Student: An isoleucine on a helix of our target, the pyruvoyl-dependent arginine decarboxylase AaxB from Bacteroidota, sits beneath a cluster of nonpolar side chains from a 66-residue minibinder.

The target is: MTKAVGNLIPRTFFTTKGSGESDLEIHAGSYHMALFDAGISDFNIMTYSSVLPATAHLVSMDEVDLPPFGSEMKTIMAVSHGQQDEFISAGLVYAWMYADENFDEKVGGLVCEVSGRYRIEELEARLIRVINDLHIRTYSQYYLGELNFITEGMTIEKRYGTALAALCFMDFDLPESTVSGTK

The starting binder is: MTDREMFEIALKNALALYKKQGKMDKNSLIFVYSLGYGKADIEAYLKLKDLTNEERVKVFEELKKL

Modelled complex:
Amino acid sequence: MTKAVGNLIPRTFFTTKGSGESDLEIHAGSYHMALFDAGISDFNIMTYSSVLPATAHLVSMDEVDLPPFGSEMKTIMAVSHGQQDEFISAGLVYAWMYADENFDEKVGGLVCEVSGRYRIEELEARLIRVINDLHIRTYSQYYLGELNFITEGMTIEKRYGTALAALCFMDFDLPESTVSGTK
Amino acid sequence: MTDREMFEIALKNALALYKKQGKMDKNSLIFVYSLGYGKADIEAYLKLKDLTNEERVKVFEELKKL
């Protein structure tokens, strides 16, 4: 007997970052090394877009047991690839939105990413621009709280390099369906 | 949406944060500057808001640091 369930609702997440480089002829090697540095190379990364449910909360990567090798890990990720002698960077920013100016009722969160060859200061400035623009254009009825940055940069010494920042969902609530069961 | 409308929404948000945390949000100011506005524009906006003189002075002092 099957039971109708609603869409998965992220419950807990952690953030991480990493960089890696490789002399392999393709970026896949440096990407794997960046995932390894970030502590998430054991997982199949599945990308999400740019929002958090109000009920989600941050946990420390050190305080949780990560899923088995080969598990899917649903992630919001910024990734930058480059070649020898380039400086590359990737960053995320997230912030909670609140229903009123007292910041008493959280309604959800925004996550934005920027990647490229920006120095960390410029990367952060671009992240600030993007999350404020998204908030104002889409959710100006809500108040945006404190910004939280995750940034990574590297100067590549091998043939290829990867820098990444990630917000990784650890688990989900599985609610009942909101679509009526009657025909 | 115009840059001016975005400026005003950003400063409304920054003032709400200021009232909550007691300091002006530097990230909101960086955004406002990226739109091409400056300290004088912010000061003019603040004079139109219903702030106490103490709040207004504290905000202006924070602007001088940036």

What surrounds that isoleucine?

Tutor: That is target I136, covered by binder M1, M6, I9 and F31. Here, every residue numbered above 66 is the target's. All structures and effects come from computation, with no experiment behind them. Each variant is made from the best design so far, the template, and compared with it.

Student: Binder I9 touches I136 and S140, A16 touches E101, F103 and Y143, and L17 meets F103 and G145. What does I9V+A16W+L17F do?

Tutor: Predicted affinity decreases. V9 keeps its partners, W16 reaches Y98, L144 and G145 but leaves E101, and F17 trades F103 for E146. M6 and N27 lose contacts, so the larger rings may shift the binder.

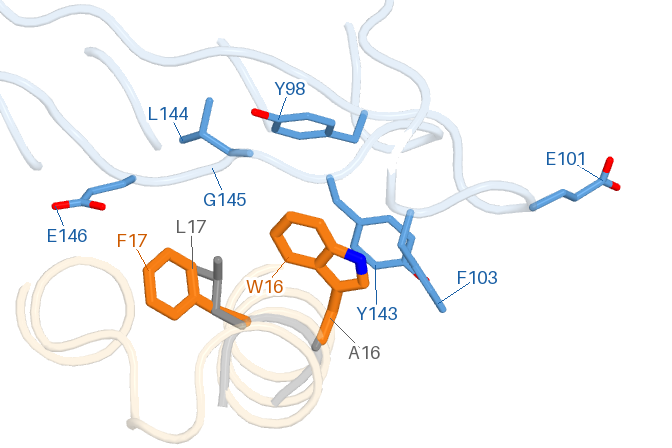
A16W and L17F near target F103, Y143 and G145, with old side chains gray, new ones orange and target residues blue. The close-ups each come from a single predicted structure, whose polar contacts are dashed; the description keeps to bonds found in a majority of the models.

Student: And K12Q+A16E+N27G? K12 lies against Y143, as does A16, while N27 rests on I128, L147 and F149.

Tutor: Predicted affinity decreases sharply. Q12 loses Y143, G27 only grazes I128 and N132, and E16 keeps alanine's neighbours, including acidic E101. Lost packing and charge repulsion could both contribute.

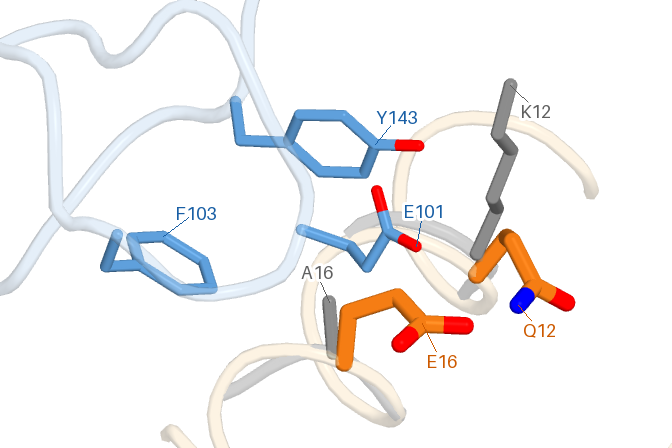
A16E and K12Q beside target E101, F103 and Y143.

Student: M24, in a loop, has no steady target contact, and I30 on helix 2 touches I128. What about M24I+I30R?

Tutor: Predicted affinity increases, and this becomes the template. I24 has no steady partner either, while R30 keeps I128 and forms a salt bridge with E124. That pairing may help in this setting, though neither edit is tested alone.

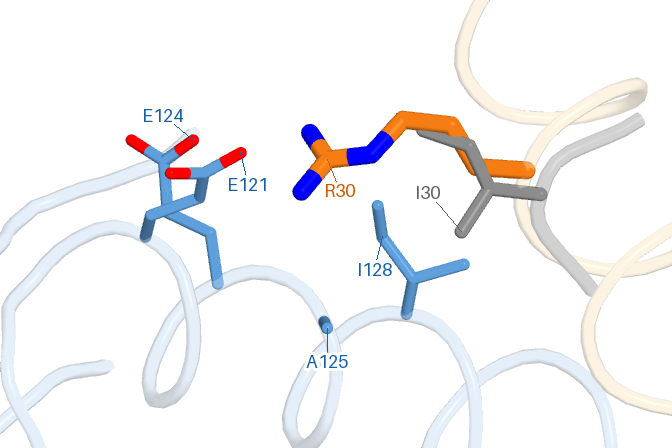
I30R with target E124 and I128.

Student: I9Y+A16M+N27W enlarges the residues facing I136, F103 and L147, respectively. What happens?

Tutor: There is a large decrease in predicted affinity, and the binder cannot be placed reliably. Crowding is plausible, but there are no trustworthy contacts to check.

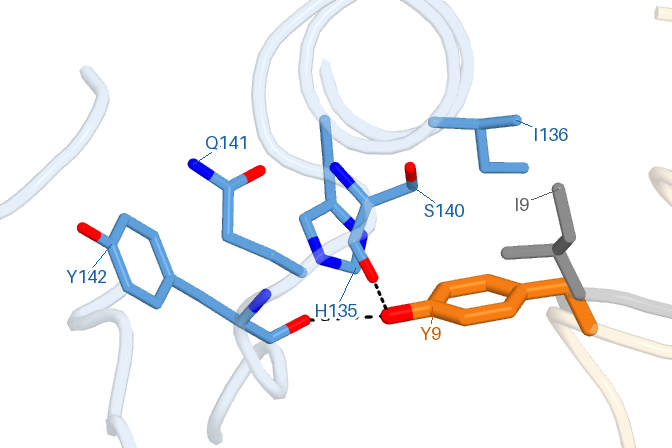
I9Y near target I136 and S140.

Student: S34 only brushes R129, and I42 on helix 3 has no steady partner. How does S34A+I42L fare?

Tutor: Predicted affinity decreases greatly. A34 still brushes R129, L42 remains unengaged, and M6 exchanges D133 for R137. These small changes don't explain the result.

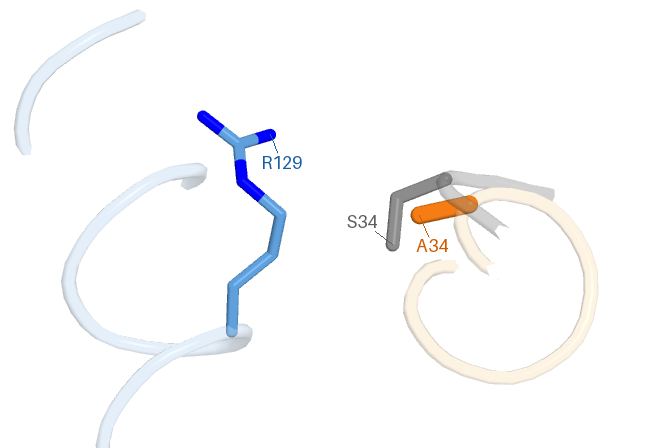
S34A beside target R129.

Student: M6 touches D133 and I136. N13 sits against Y143 and L144 and hydrogen-bonds to the L144 backbone. What follows from M6N+N13W?

Tutor: A steep decrease in predicted affinity, with no dependable bound arrangement. Tryptophan may not fit where the small amide meets the backbone, and N6 would offer I136 less nonpolar surface.

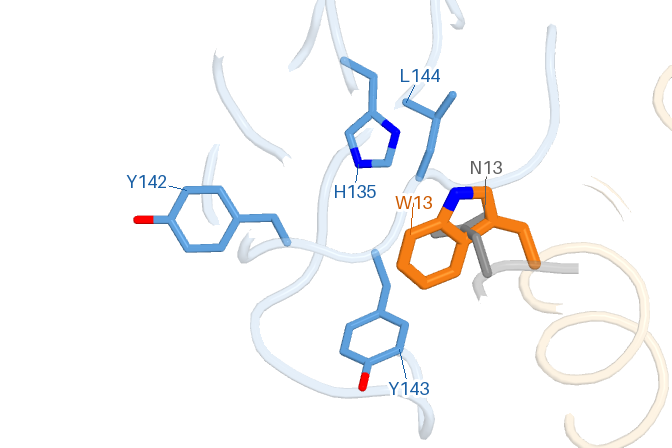
N13W near target Y143 and L144.

Student: How about R30H+F31W? R30 pairs with E124 and touches I128, while F31 lies across R129, N132 and I136.

Tutor: Predicted affinity decreases markedly. H30 touches A125 and I128 without the salt bridge, and W31 adds D133, which M6 loses. The bigger ring may fit less well, but the edits' effects can't be separated.

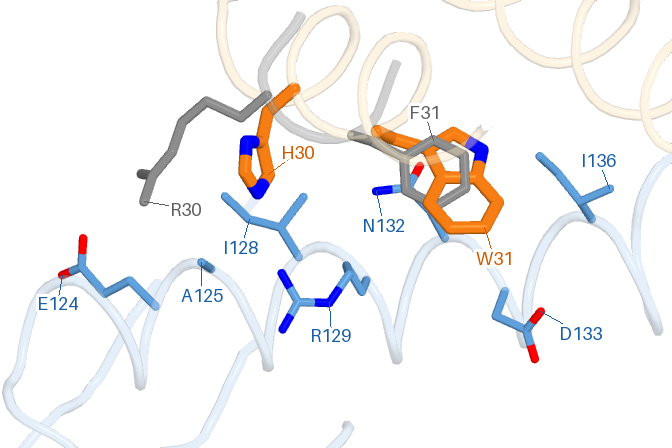
F31W and R30H along target E124, I128, N132 and I136.

Student: N27A+F31R changes that same phenylalanine and the asparagine on I128, L147 and F149. What is the result?

Tutor: Predicted affinity decreases substantially. A27 retains only L147. R31 hydrogen-bonds to N132 and H135, and binder Q21 and S34 gain hydrogen bonds too. These probably fail to repay the lost packing and the cost of putting a charge among I128, L144 and L147.

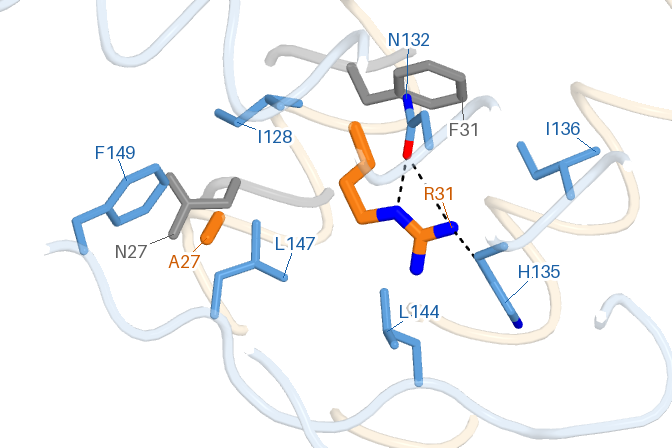
F31R and N27A with target I128, N132, H135 and L147.

Student: What of N13F+A16G, at the backbone bond to L144 and the alanine against F103?

Tutor: It brings a large decrease in predicted affinity and leaves the binder's position uncertain. Phenylalanine's side chain cannot make that bond, and glycine tends to loosen helices, so either could matter.

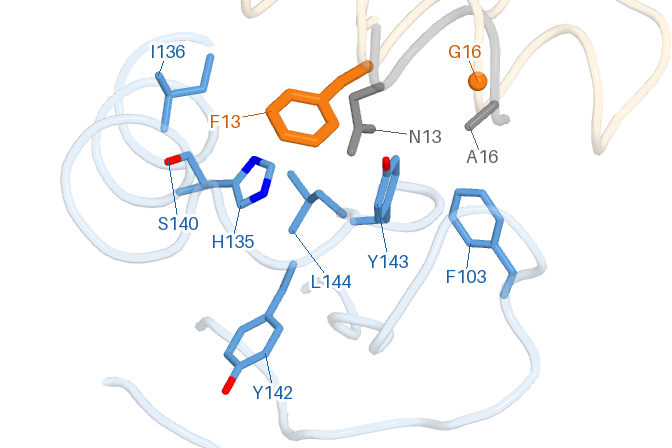
N13F and A16G near target F103, Y143 and L144.

Student: N13D+A16M+R30K edits those two positions plus the arginine paired with E124. How does it compare?

Tutor: Predicted affinity decreases strongly, and no reliable complex emerges. Aspartate resembles asparagine in shape, but adds a charge and lacks the amide's hydrogen-bond donor. That may count here, although the other edits cloud the picture.

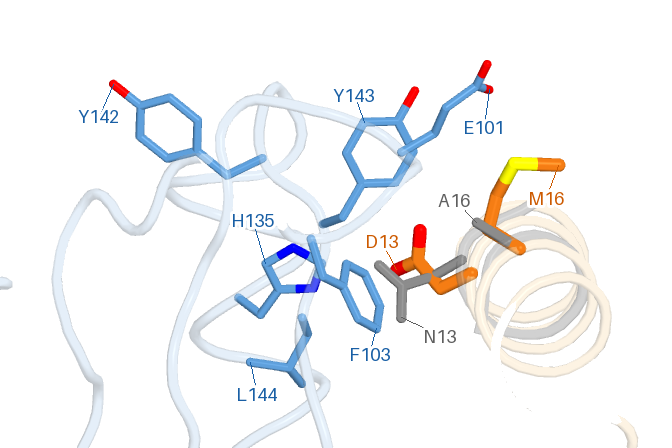
N13D and A16M beside target E101, F103 and L144.

Student: M1 rests on I136, which A10 scarcely reaches. What does M1W+A10M give?

Tutor: Predicted affinity decreases by a wide margin. W1 lies on R137 instead, while M10 meets N132 and I136. Added bulk might disturb the cluster around I136, but the contacts offer no clear explanation.

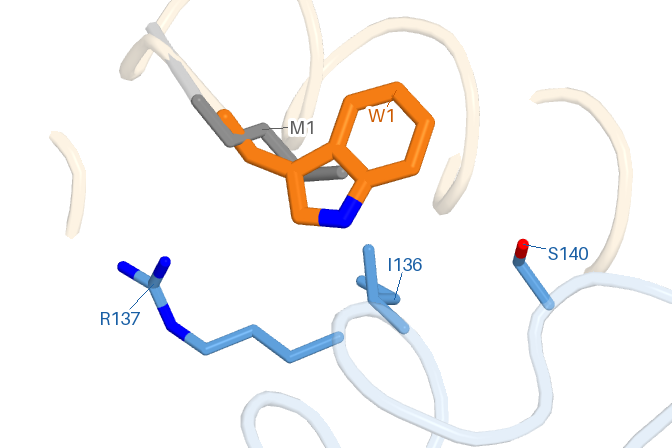
M1W with target I136, R137 and S140.

Student: And R30I+F31M, replacing the arginine at E124 and I128 and the ring over R129, N132 and I136?

Tutor: Predicted affinity decreases heavily. I30 keeps only I128, M31 trades R129 for D133, and the M6 contact with D133 and N27 contact with F149 disappear. A flexible chain may be a poor substitute for the flat ring.

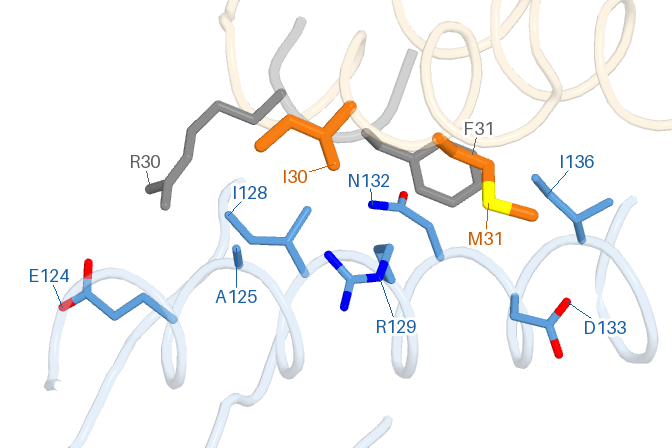
F31M and R30I against target I128, R129, N132 and I136.

Student: With N13 bonded to L144 and A16 against E101, F103 and Y143, what does N13K+A16M do?

Tutor: The decrease in predicted affinity is large, with no convincing placement. Lysine may be too long for the backbone bond. However, every variant containing A16M lacks a reliable placement, so methionine is also suspect.

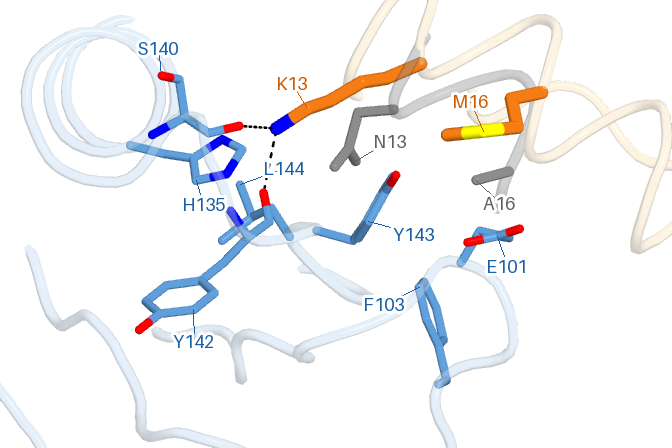
N13K and A16M near target F103, Y143 and L144.

Student: N13I+N27S replaces the asparagine at Y143 and L144 and the one at I128, L147 and F149. What then?

Tutor: Predicted affinity decreases sharply. I13 holds only Y143, S27 loses F149, and binder K20 leaves F103 to bond with D104 and the N102 backbone. Those new bonds apparently cannot replace what the asparagines supply.

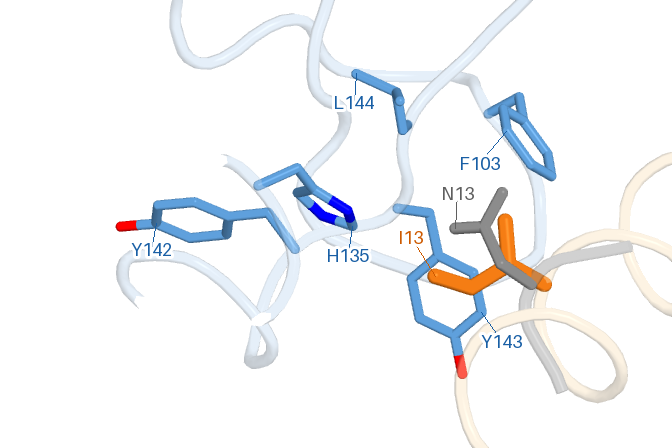
N13I beside target Y143 and L144.

Student: What about R30I+S34A+I42L? R30 contacts E124 and I128, S34 skims R129, and I42 has no lasting contact.

Tutor: Predicted affinity increases greatly, making this the template. I30 keeps I128 without the salt bridge. On helix 3, L42 now meets E121 and E122, while D41 touches A125 and forms a salt bridge with R129. S34A+I42L is strongly unfavorable with R30 present, so the residue at 30 makes the difference between those variants. Perhaps the shorter isoleucine lets helix 3 approach.

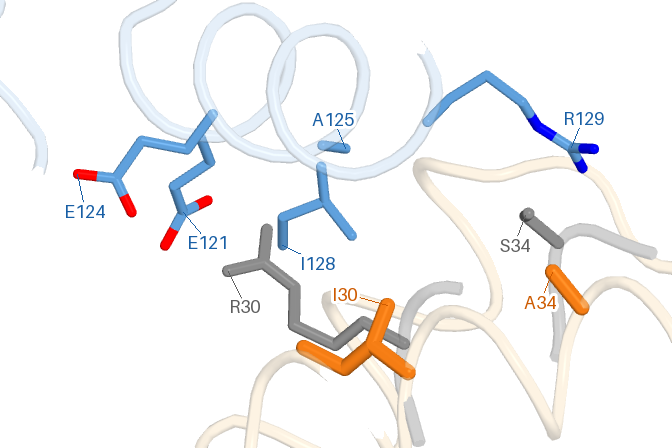
R30I and S34A with target E124, I128 and R129.

Student: Q21 grazes E146, D25 puts a like charge near it, and F31 covers R129, N132 and I136. How does Q21M+D25H+F31W fare?

Tutor: Predicted affinity decreases steeply. M21 and H25 both contact E146, H25 with a hydrogen bond, but W31 has no steady partner. L42 loses E121 and E122, and D41 loses A125. Tryptophan may unseat this side of the binder, outweighing any relief of repulsion.

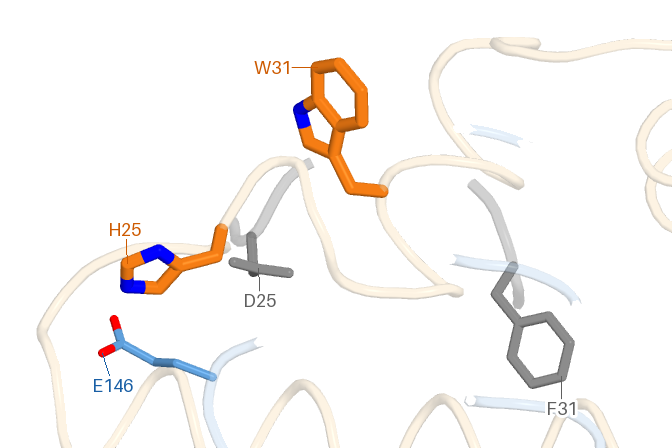
F31W and D25H with target E146, the old binder laid onto the new pose.

Student: Which design comes out best overall?

Tutor: The one carrying M24I+S34A+I42L, with position 30 back to isoleucine. Its predicted affinity is far above the start's, and its interface is modelled with confidence.

Its sequence is: MTDREMFEIALKNALALYKKQGKIDKNSLIFVYALGYGKADLEAYLKLKDLTNEERVKVFEELKKL

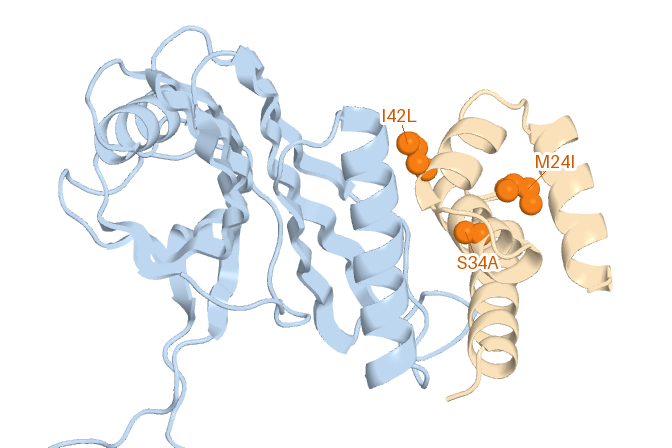
The whole final complex, with the target pale blue, the binder pale orange and side chains that differ from the start as orange spheres.

Student: So what does this target want from a binder?

Tutor: The predictions favor nonpolar cover for target I136 from binder M1, M6, I9 and F31. They favor asparagine at 13 for the L144 backbone, a small alanine at 16 against F103 and Y143, and asparagine at 27 over I128, L147 and F149. Isoleucine at 30, together with A34 and L42, goes with an engaged helix 3, where D41 pairs with R129, Y45 hydrogen-bonds to E124 and K49 pairs with E121.

They disfavor replacing N13 or F31, shrinking N27, adding bulk along helix 1, and combining R30 with A34 and L42. Because the edits come in groups, most of these single-position preferences remain inferences.